Changing a minibinder against a DinB-like protein

The surface this minibinder covers is a helical face of a DinB-like domain-containing protein from the Terrabacteria group, with a mix of hydrophobic and charged side chains. The binder is 75 residues long and meets it with its first and third helices. Nothing here has been made or tested; structures and binding effects are all predictions.

Target sequence: MRPIDQEVFQRFQTLTKAYWQALDMAVQQNSDKELRQEPRGGGRDVTGIVRHLLDSDAGYLSALGRRLKKSPEIELDEERDLTRQAVLNALAAAMHGERPERGPRGGMIWKPRYFVRRLAWHVLDHVWEIENRVM

Starting binder: DKNEVFKELLKAVERIIRKGSADEGDAKQIKRLIKKIEALMKTEKNESIKAILKFMKALALFILIDFLERNDRNQ

The predicted pose of the binder on its target:
Amino acid sequence: MRPIDQEVFQRFQTLTKAYWQALDMAVQQNSDKELRQEPRGGGRDVTGIVRHLLDSDAGYLSALGRRLKKSPEIELDEERDLTRQAVLNALAAAMHGERPERGPRGGMIWKPRYFVRRLAWHVLDHVWEIENRVM
Amino acid sequence: DKNEVFKELLKAVERIIRKGSADEGDAKQIKRLIKKIEALMKTEKNESIKAILKFMKALALFILIDFLERNDRNQ
């Protein structure tokens, strides 16, 4: 696979910064607030949504061929920072043409553009979830 | 309103992801959505919602630019 050029890398970074800023502001403004239950009951609170996003990001990194190792006792803020650095490292590796031959389980790995789109879509979905469920 | 624009963008992006790339119809829809997002940004006062609108615009532009680059390669 050909490495991505500097302009494409900058576009990935711009998008990544935008969605992390939107998520962080939504969390900061709403972390102590109750979220309305979903129409069928239940639903995650703000902390639960953040944990879900971090778990999903680790899965997306794995689909890109990058394993994220975390301590079972990791604090939420530390897990966030570790995960976000892993995303930035993955994008930087793509710029330099560094790509694992196989994924963690030996299967096909995602292309960087696909990874960025999946991650951005998932964050957008949950950021709006927070804002629309705040009581 | 904001919810309608959000839902339309989210569905469009999901569809594009599922099929692998944007086509010309998707690009027209994304261009229209960018204009709506920009209009909403002009009047939005809630900083968290403004950040979401900026994110939505960044995502829409990311998809549109990717479409345009693919179209140039296919000429």

Each round changes the baseline, meaning the best design so far.

Round 1 combines F6Q, I17L and A60S. The binder's Phe6 rests on the target's Leu124 and Trp128, Ile17 lies against the target's Tyr114, Arg117, Arg118 and Trp121, and Ala60 has no steady partner. The variant is predicted to bind about equally well, so the baseline stays. Gln6 and Leu17 keep the same neighbours, which may explain the tolerance, and Gln6 adds a hydrogen bond to the target's Leu124 backbone.

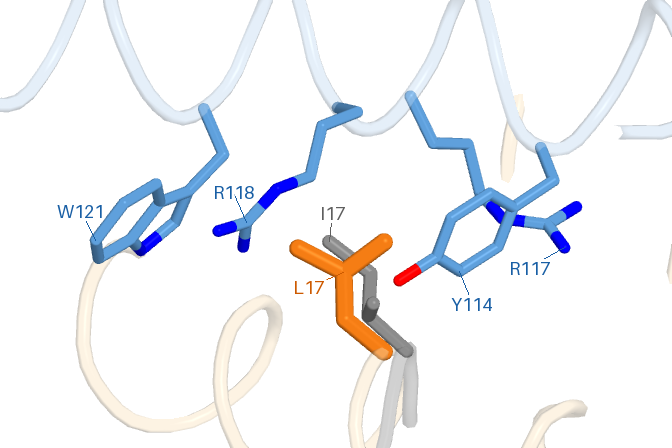
I17L beside the target's Tyr114, Arg117, Arg118 and Trp121, with the old side chain gray, the new one orange and target residues blue. Each close-up shows one of several predicted models, with close polar atoms joined by dashes; the description keeps to bonds found in a majority of the models.

Round 2 brings A51L, I52E and L59I. Ala51 touches the target's Ala22, Ile52 its Val127, Trp128 and Glu131, and Leu59 its Leu15 and Ala120. Together they are a large predicted setback for binding. Leu51 shifts to the target's Met25 and Ile59 to its Leu124, while Glu52 loses the hydrophobic contacts and sits near its Glu131. Charge repulsion is a plausible culprit, though no change is tested alone.

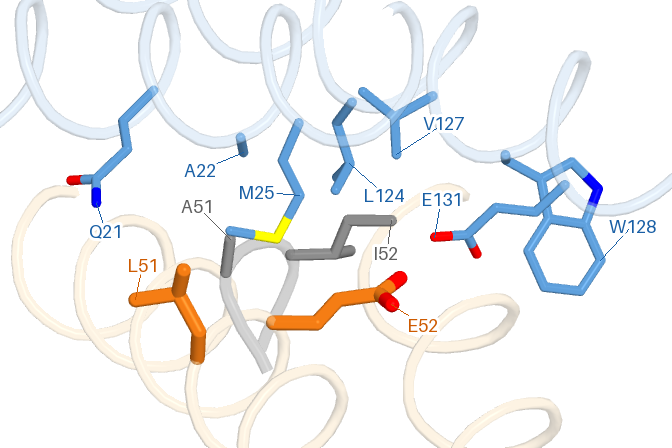
I52E and A51L with the target's Ala22, Met25, Val127, Trp128 and Glu131.

Round 3 is E14P, at a helix 1 residue leaning on the target's Trp121. The prediction leaves the binder holding the target less tightly. Pro14 still touches that ring, but the binder's Leu10 loses its backbone hydrogen bond to it, and Ile17 loses contact with it too. Proline lacks the amide hydrogen a helix needs, so I suspect local distortion.

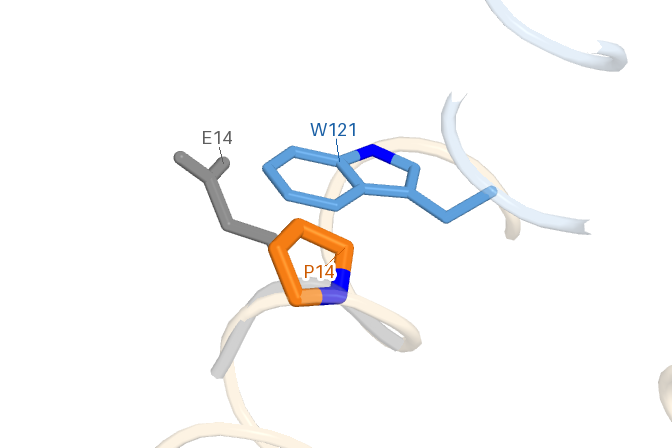
E14P next to the target's Trp121.

Round 4, A51G, removes the methyl group that meets the target's Ala22. My read of the prediction is a loss in affinity. Gly51 only grazes that residue, and the binder's Ile52 comes off the target's Trp128. Glycine probably leaves a gap and makes the helix more flexible.

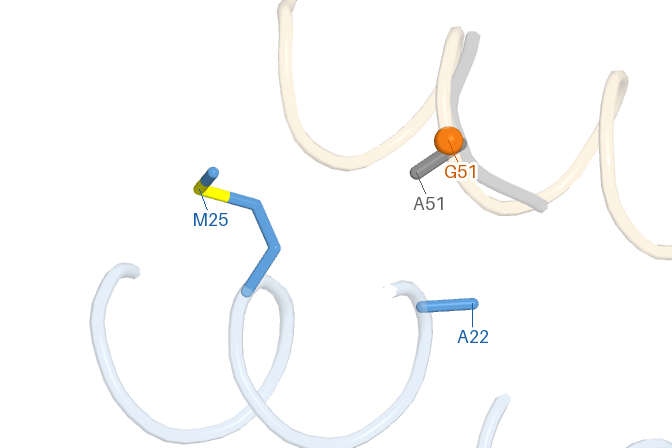
A51G near the target's Ala22 and Met25.

Round 5 tries A58W, where the alanine just brushes the target's Leu15 and Ala18. It looks binding-neutral in the model and is not kept. Trp58 lies against the target's Thr14, suggesting room for a large ring but little reward for it.

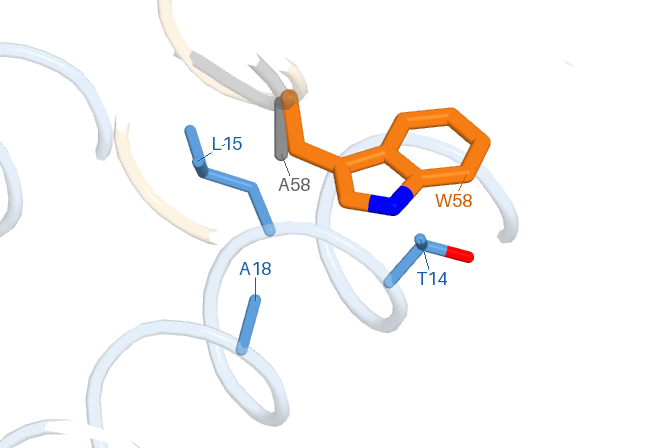
A58W with the target's Thr14, Leu15 and Ala18.

Round 6 joins G20V, F55H and L59F. The backbone of Gly20 hydrogen-bonds to the target's Arg117, and Leu59 touches its Leu15 and Ala120. Phe55 nestles among the target's Leu15, Ala18, Tyr19, Ala22, Ala120, Val123 and Leu124. Predicted binding falls far short of the baseline. Val20 loses the hydrogen bond, His55 keeps only Tyr19, Ala22 and Leu124 from that pocket, and Phe59 reaches the target's Tyr19, Arg117 and Trp121. A polar ring beside a bulkier neighbour may fit poorly, but the blame can't be divided.

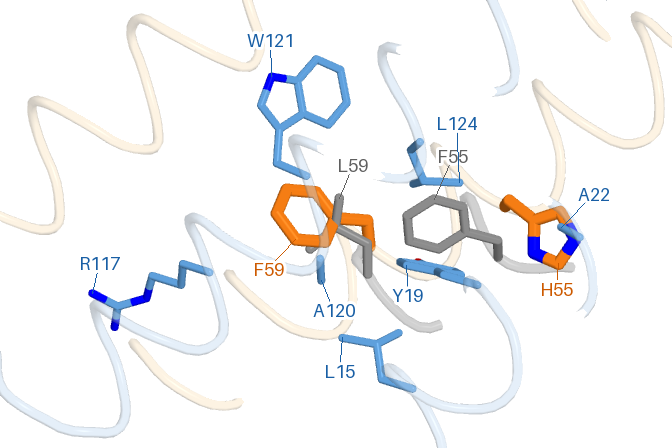
F55H and L59F among the target's Leu15, Tyr19, Ala120, Trp121 and Leu124.

Round 7 is M56Q, at a methionine resting on the target's Leu124. This variant is expected to bind worse. Gln56 keeps the contact, so the contacts alone don't explain it; an amide is probably a poorer partner for leucine than methionine's nonpolar chain.

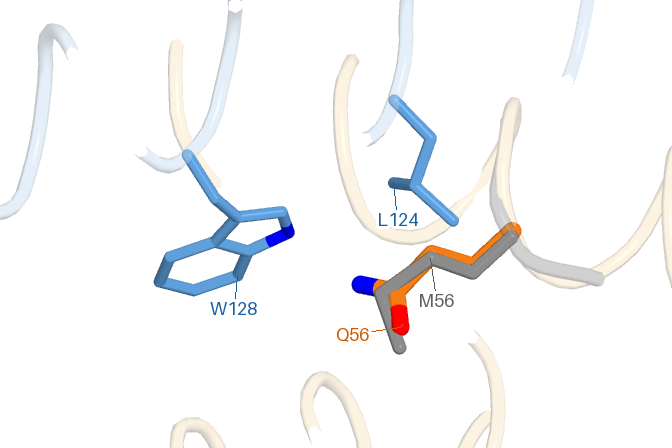
M56Q beside the target's Leu124 and Trp128.

Round 8 makes F6E, replacing the ring that sits on the target's Leu124 and Trp128. It is a predicted improvement for binding and becomes the baseline. Glu6 keeps both contacts, despite lying near the target's Glu131. The binder's Lys2 now forms a salt bridge with that glutamate, and its Leu9 and Leu10 reach the target's Leu124 and Trp128 respectively. Helix 1 may be seated better, but the Lys2 and Leu9 contacts also appear in round 1 without a gain, so the cause is unclear.

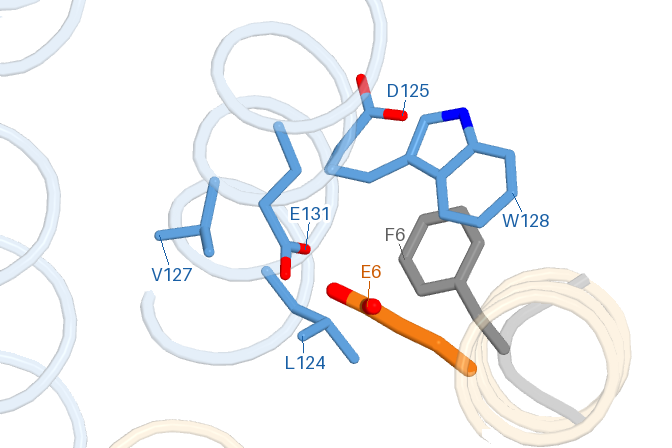
F6E with the target's Leu124, Trp128 and Glu131.

Round 9 puts A51S opposite the target's Ala22, which the alanine touches. The binder is expected to hold on about as tightly, and the change is set aside. Ser51 skims the target's Gln21, Ala22 and Met25. Set against glycine, this suggests that a small side chain suffices and having none is costly.

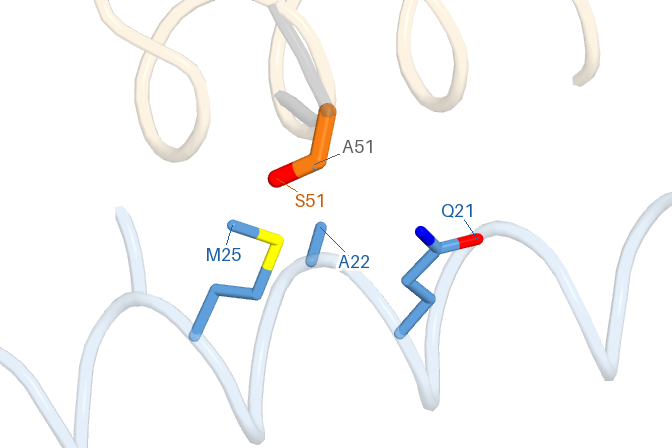
A51S near the target's Gln21, Ala22 and Met25.

Round 10 groups L10Y, I16W and I17N. Leu10 covers the target's Trp121, Leu124, Asp125 and Trp128, Ile16 hardly reaches its Arg117, and Ile17 spans its Tyr114, Arg117, Arg118 and Trp121. I read this one as a large predicted loss in affinity. Trp16 settles on the arginine, but Tyr10 keeps only the tryptophans, losing the backbone hydrogen bond to Trp121, and Asn17 keeps only Trp121. The lost aliphatic packing likely matters, though the changes aren't separated.

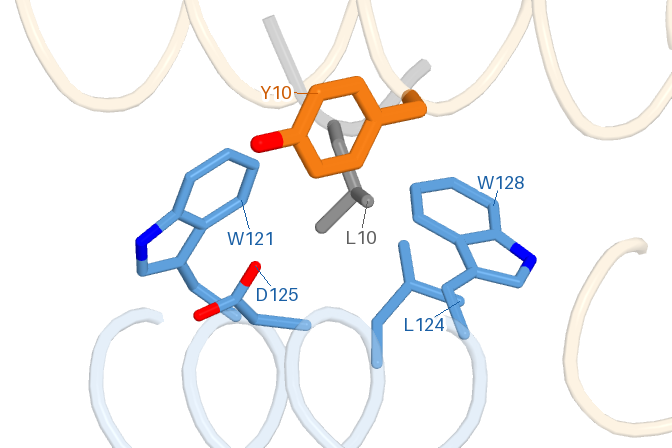
L10Y with the target's Trp121, Leu124, Asp125 and Trp128.

Round 11 is E69Q, at a glutamate that forms salt bridges with the target's Arg11 and Arg113. It seems to make no real difference to modelled binding, and the baseline stands. Gln69 hydrogen-bonds to the target's Arg11. The salt bridges may be too exposed to water to be worth much.

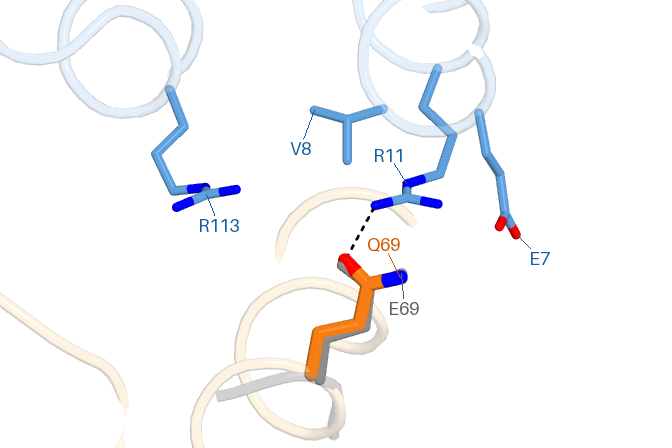
E69Q near the target's Arg11 and Arg113.

Round 12 tries F62V, where the ring contacts the target's Phe12, Leu15 and Val116. Its predicted binding outperforms the baseline, so it is carried forward. Val62 touches the target's Arg11, Phe12 and Leu15. Perhaps phenylalanine is too bulky for this spot.

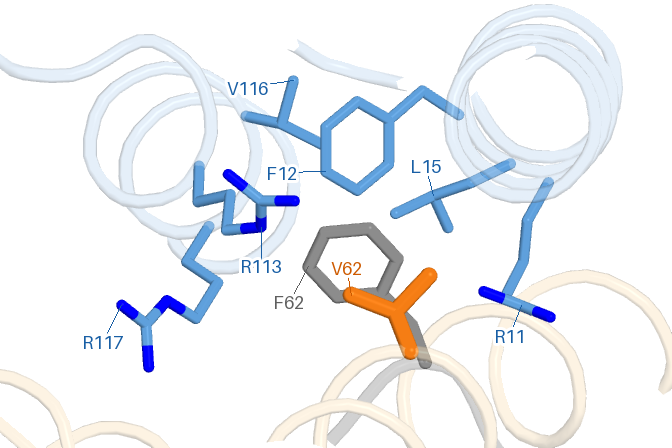
F62V with the target's Arg11, Phe12, Leu15 and Val116.

Round 13 combines L9Y, A58V and V62E. Leu9 touches the target's Leu124, Ala58 its Leu15, and Val62 its Arg11, Phe12 and Leu15. The variant is predicted to bind better and becomes the baseline. Tyr9 keeps its partner, Val58 spreads across the target's Thr14, Leu15 and Ala18, and Glu62 stays on its Phe12 while forming salt bridges with its Arg113 and Arg117. The binder's Glu6 also gains a hydrogen bond to the target's Asn132. Fuller packing and matched charges could both contribute, and no single change can take the credit.

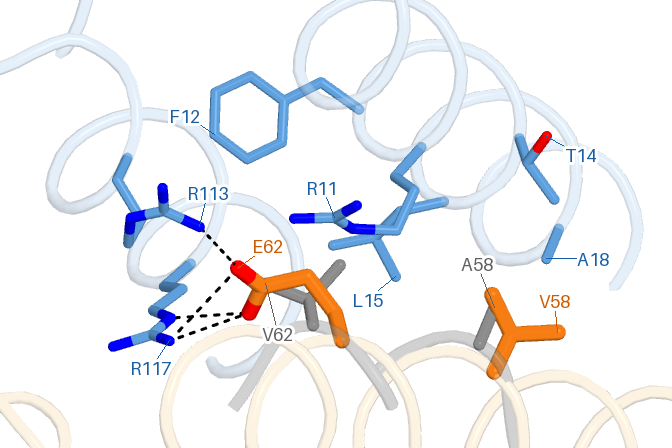
V62E and A58V with the target's Phe12, Thr14, Leu15, Ala18, Arg113 and Arg117.

Round 14, E69K, reverses a charge that pairs with the target's Arg11 and lies near its Glu7. Computed binding treats it as a neutral change, and it is not adopted. Lys69 pairs with the glutamate and sits near the arginine, apparently trading one attraction and repulsion for another.

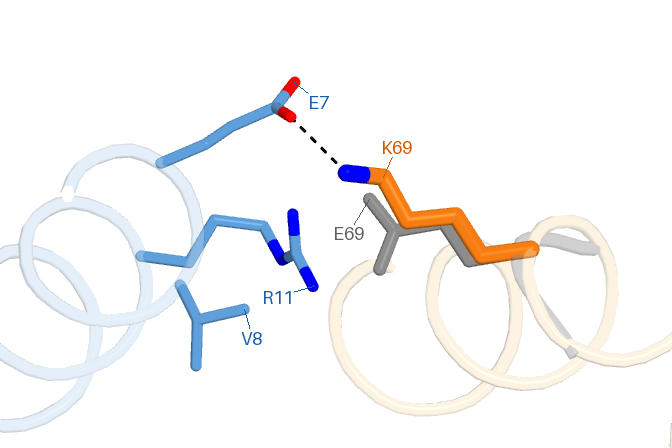
E69K beside the target's Glu7 and Arg11.

Round 15 is D66S, at an aspartate bridging the target's Arg113 and Arg117. The model has the binder gripping about as tightly, so Asp66 stays. Ser66 hydrogen-bonds to the target's Arg113. With the binder's Glu62 already serving both arginines, another acid may be dispensable.

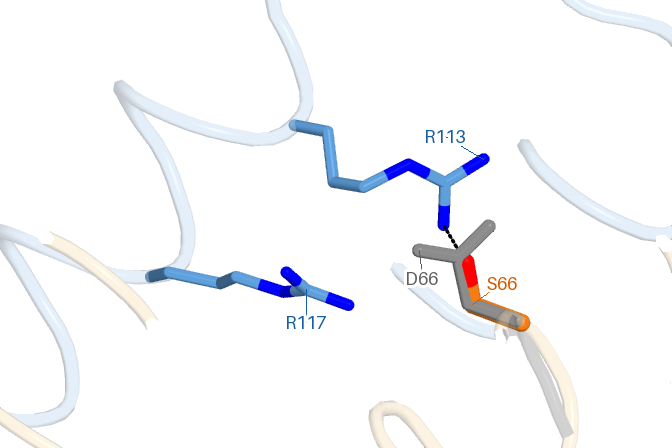
D66S with the target's Arg113 and Arg117.

Round 16 tests L53F, where the leucine is in faint contact with the target's Trp128. My read is no real difference in predicted affinity, and the baseline is unchanged. Phe53 does settle against the tryptophan, but the added contact may be too peripheral to count.

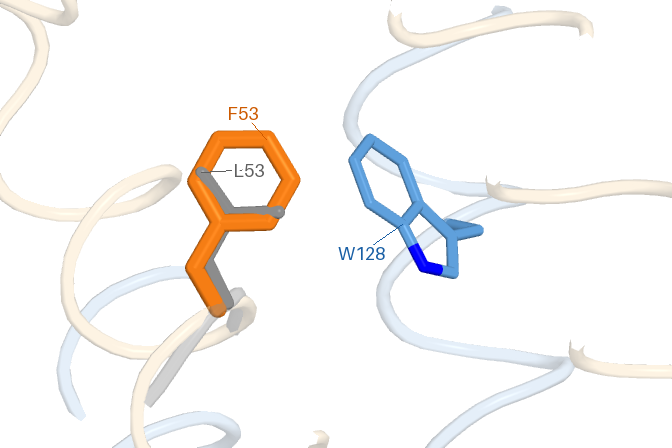
L53F next to the target's Trp128.

Round 17 makes F55Q alone, in the pocket bounded by the target's Leu15, Ala18, Tyr19, Ala22, Ala120, Val123 and Leu124. It appears to hurt modelled binding. Gln55 retains only the target's Ala18 and Tyr19, with a backbone hydrogen bond to the latter. As with histidine earlier, a polar side chain seems unable to replace the buried phenyl ring.

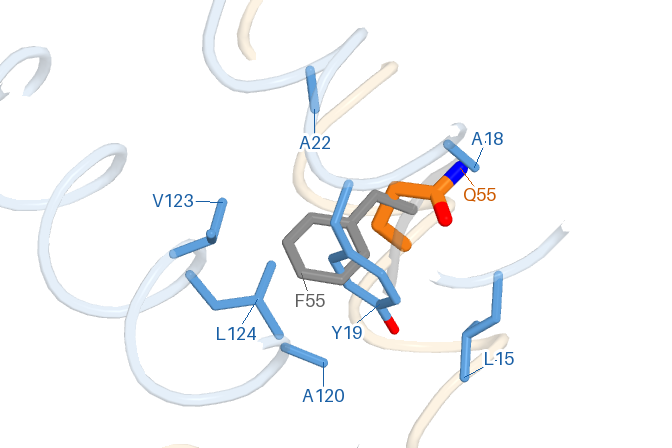
F55Q among the target's Leu15, Ala18, Tyr19, Ala22, Ala120, Val123 and Leu124.

Round 18 brings E6D, L10I and E14H. Glu6 touches the target's Trp128 and hydrogen-bonds to its Asn132, Leu10 covers its Trp121, Leu124 and Asp125, and Glu14 leans on its Trp121. Predicted binding underperforms the baseline. Asp6 hydrogen-bonds to the target's Trp128 instead of Asn132, while Ile10 and His14 touch only its Trp121. Shorter reach at 6 and different branching at 10 could each be responsible.

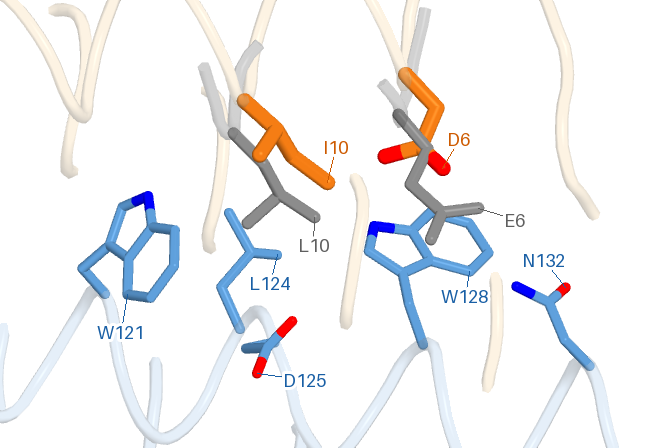
L10I and E6D with the target's Trp121, Leu124, Trp128 and Asn132.

Round 19 joins L10K, S48N and E62V. Leu10 again starts on the target's Trp121, Leu124 and Asp125, Ser48 hydrogen-bonds to its Glu131 and Ala26 backbone, and Glu62 pairs with its Arg113 and Arg117. The variant is predicted to bind far worse. Lys10 forms a salt bridge with the target's Asp125 but leaves Trp121 and Leu124, Asn48 loses both hydrogen bonds, and Val62 touches only the target's Leu15. Valine does well at 62 in round 12, so I suspect the other changes, though that is not isolated.

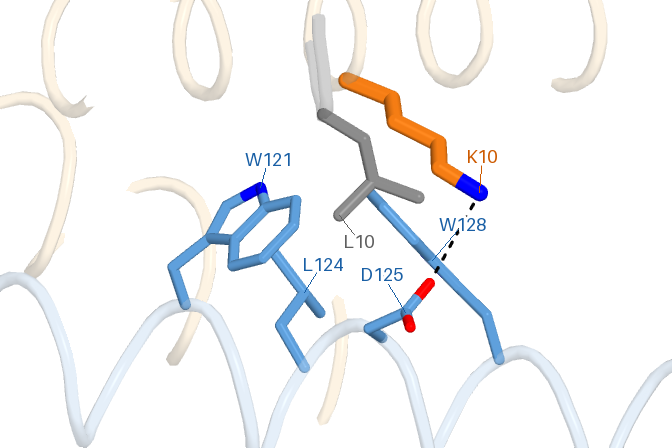
L10K with the target's Trp121, Leu124, Asp125 and Trp128.

The best design overall comes from round 13 and differs from the start by F6E, L9Y, A58V and F62E. It is predicted to bind far better than the starting binder, with a confidently modelled interface.

Final binder: DKNEVEKEYLKAVERIIRKGSADEGDAKQIKRLIKKIEALMKTEKNESIKAILKFMKVLALEILIDFLERNDRNQ

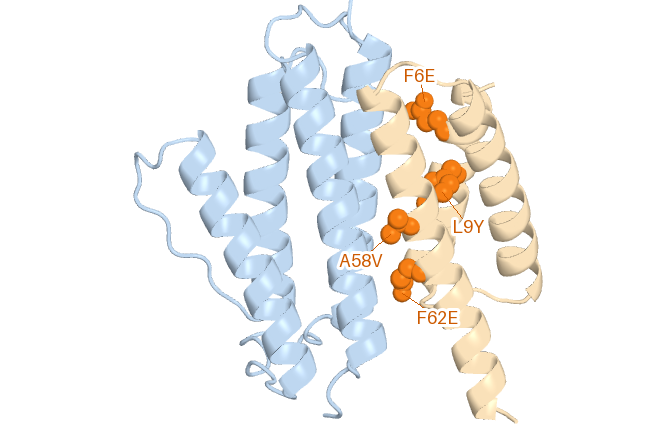
The final complex, with the target pale blue, the binder pale orange and side chains that differ from the start as orange spheres.

For this target, the predictions favor a hydrophobic centre. That means the binder's Phe55 in the pocket between the target's Tyr19 and Leu124, Met56 beside it, and a small side chain such as alanine or serine at 51. The binder's Leu10, Ile52 and Leu59 look worth keeping, as does isoleucine or leucine at 17, though that evidence comes only from combined changes.

Around that centre, they favor glutamate over phenylalanine at binder position 6, and something less bulky than phenylalanine at 62. The best combination has Glu62 facing the target's Arg113 and Arg117, together with Tyr9 and Val58. Binder positions 53, 66 and 69 tolerate the replacements tried. The things to avoid are polar residues at 55 and 56, glycine at 51, proline at 14 and, less certainly, an acid at 52 beside the target's Glu131.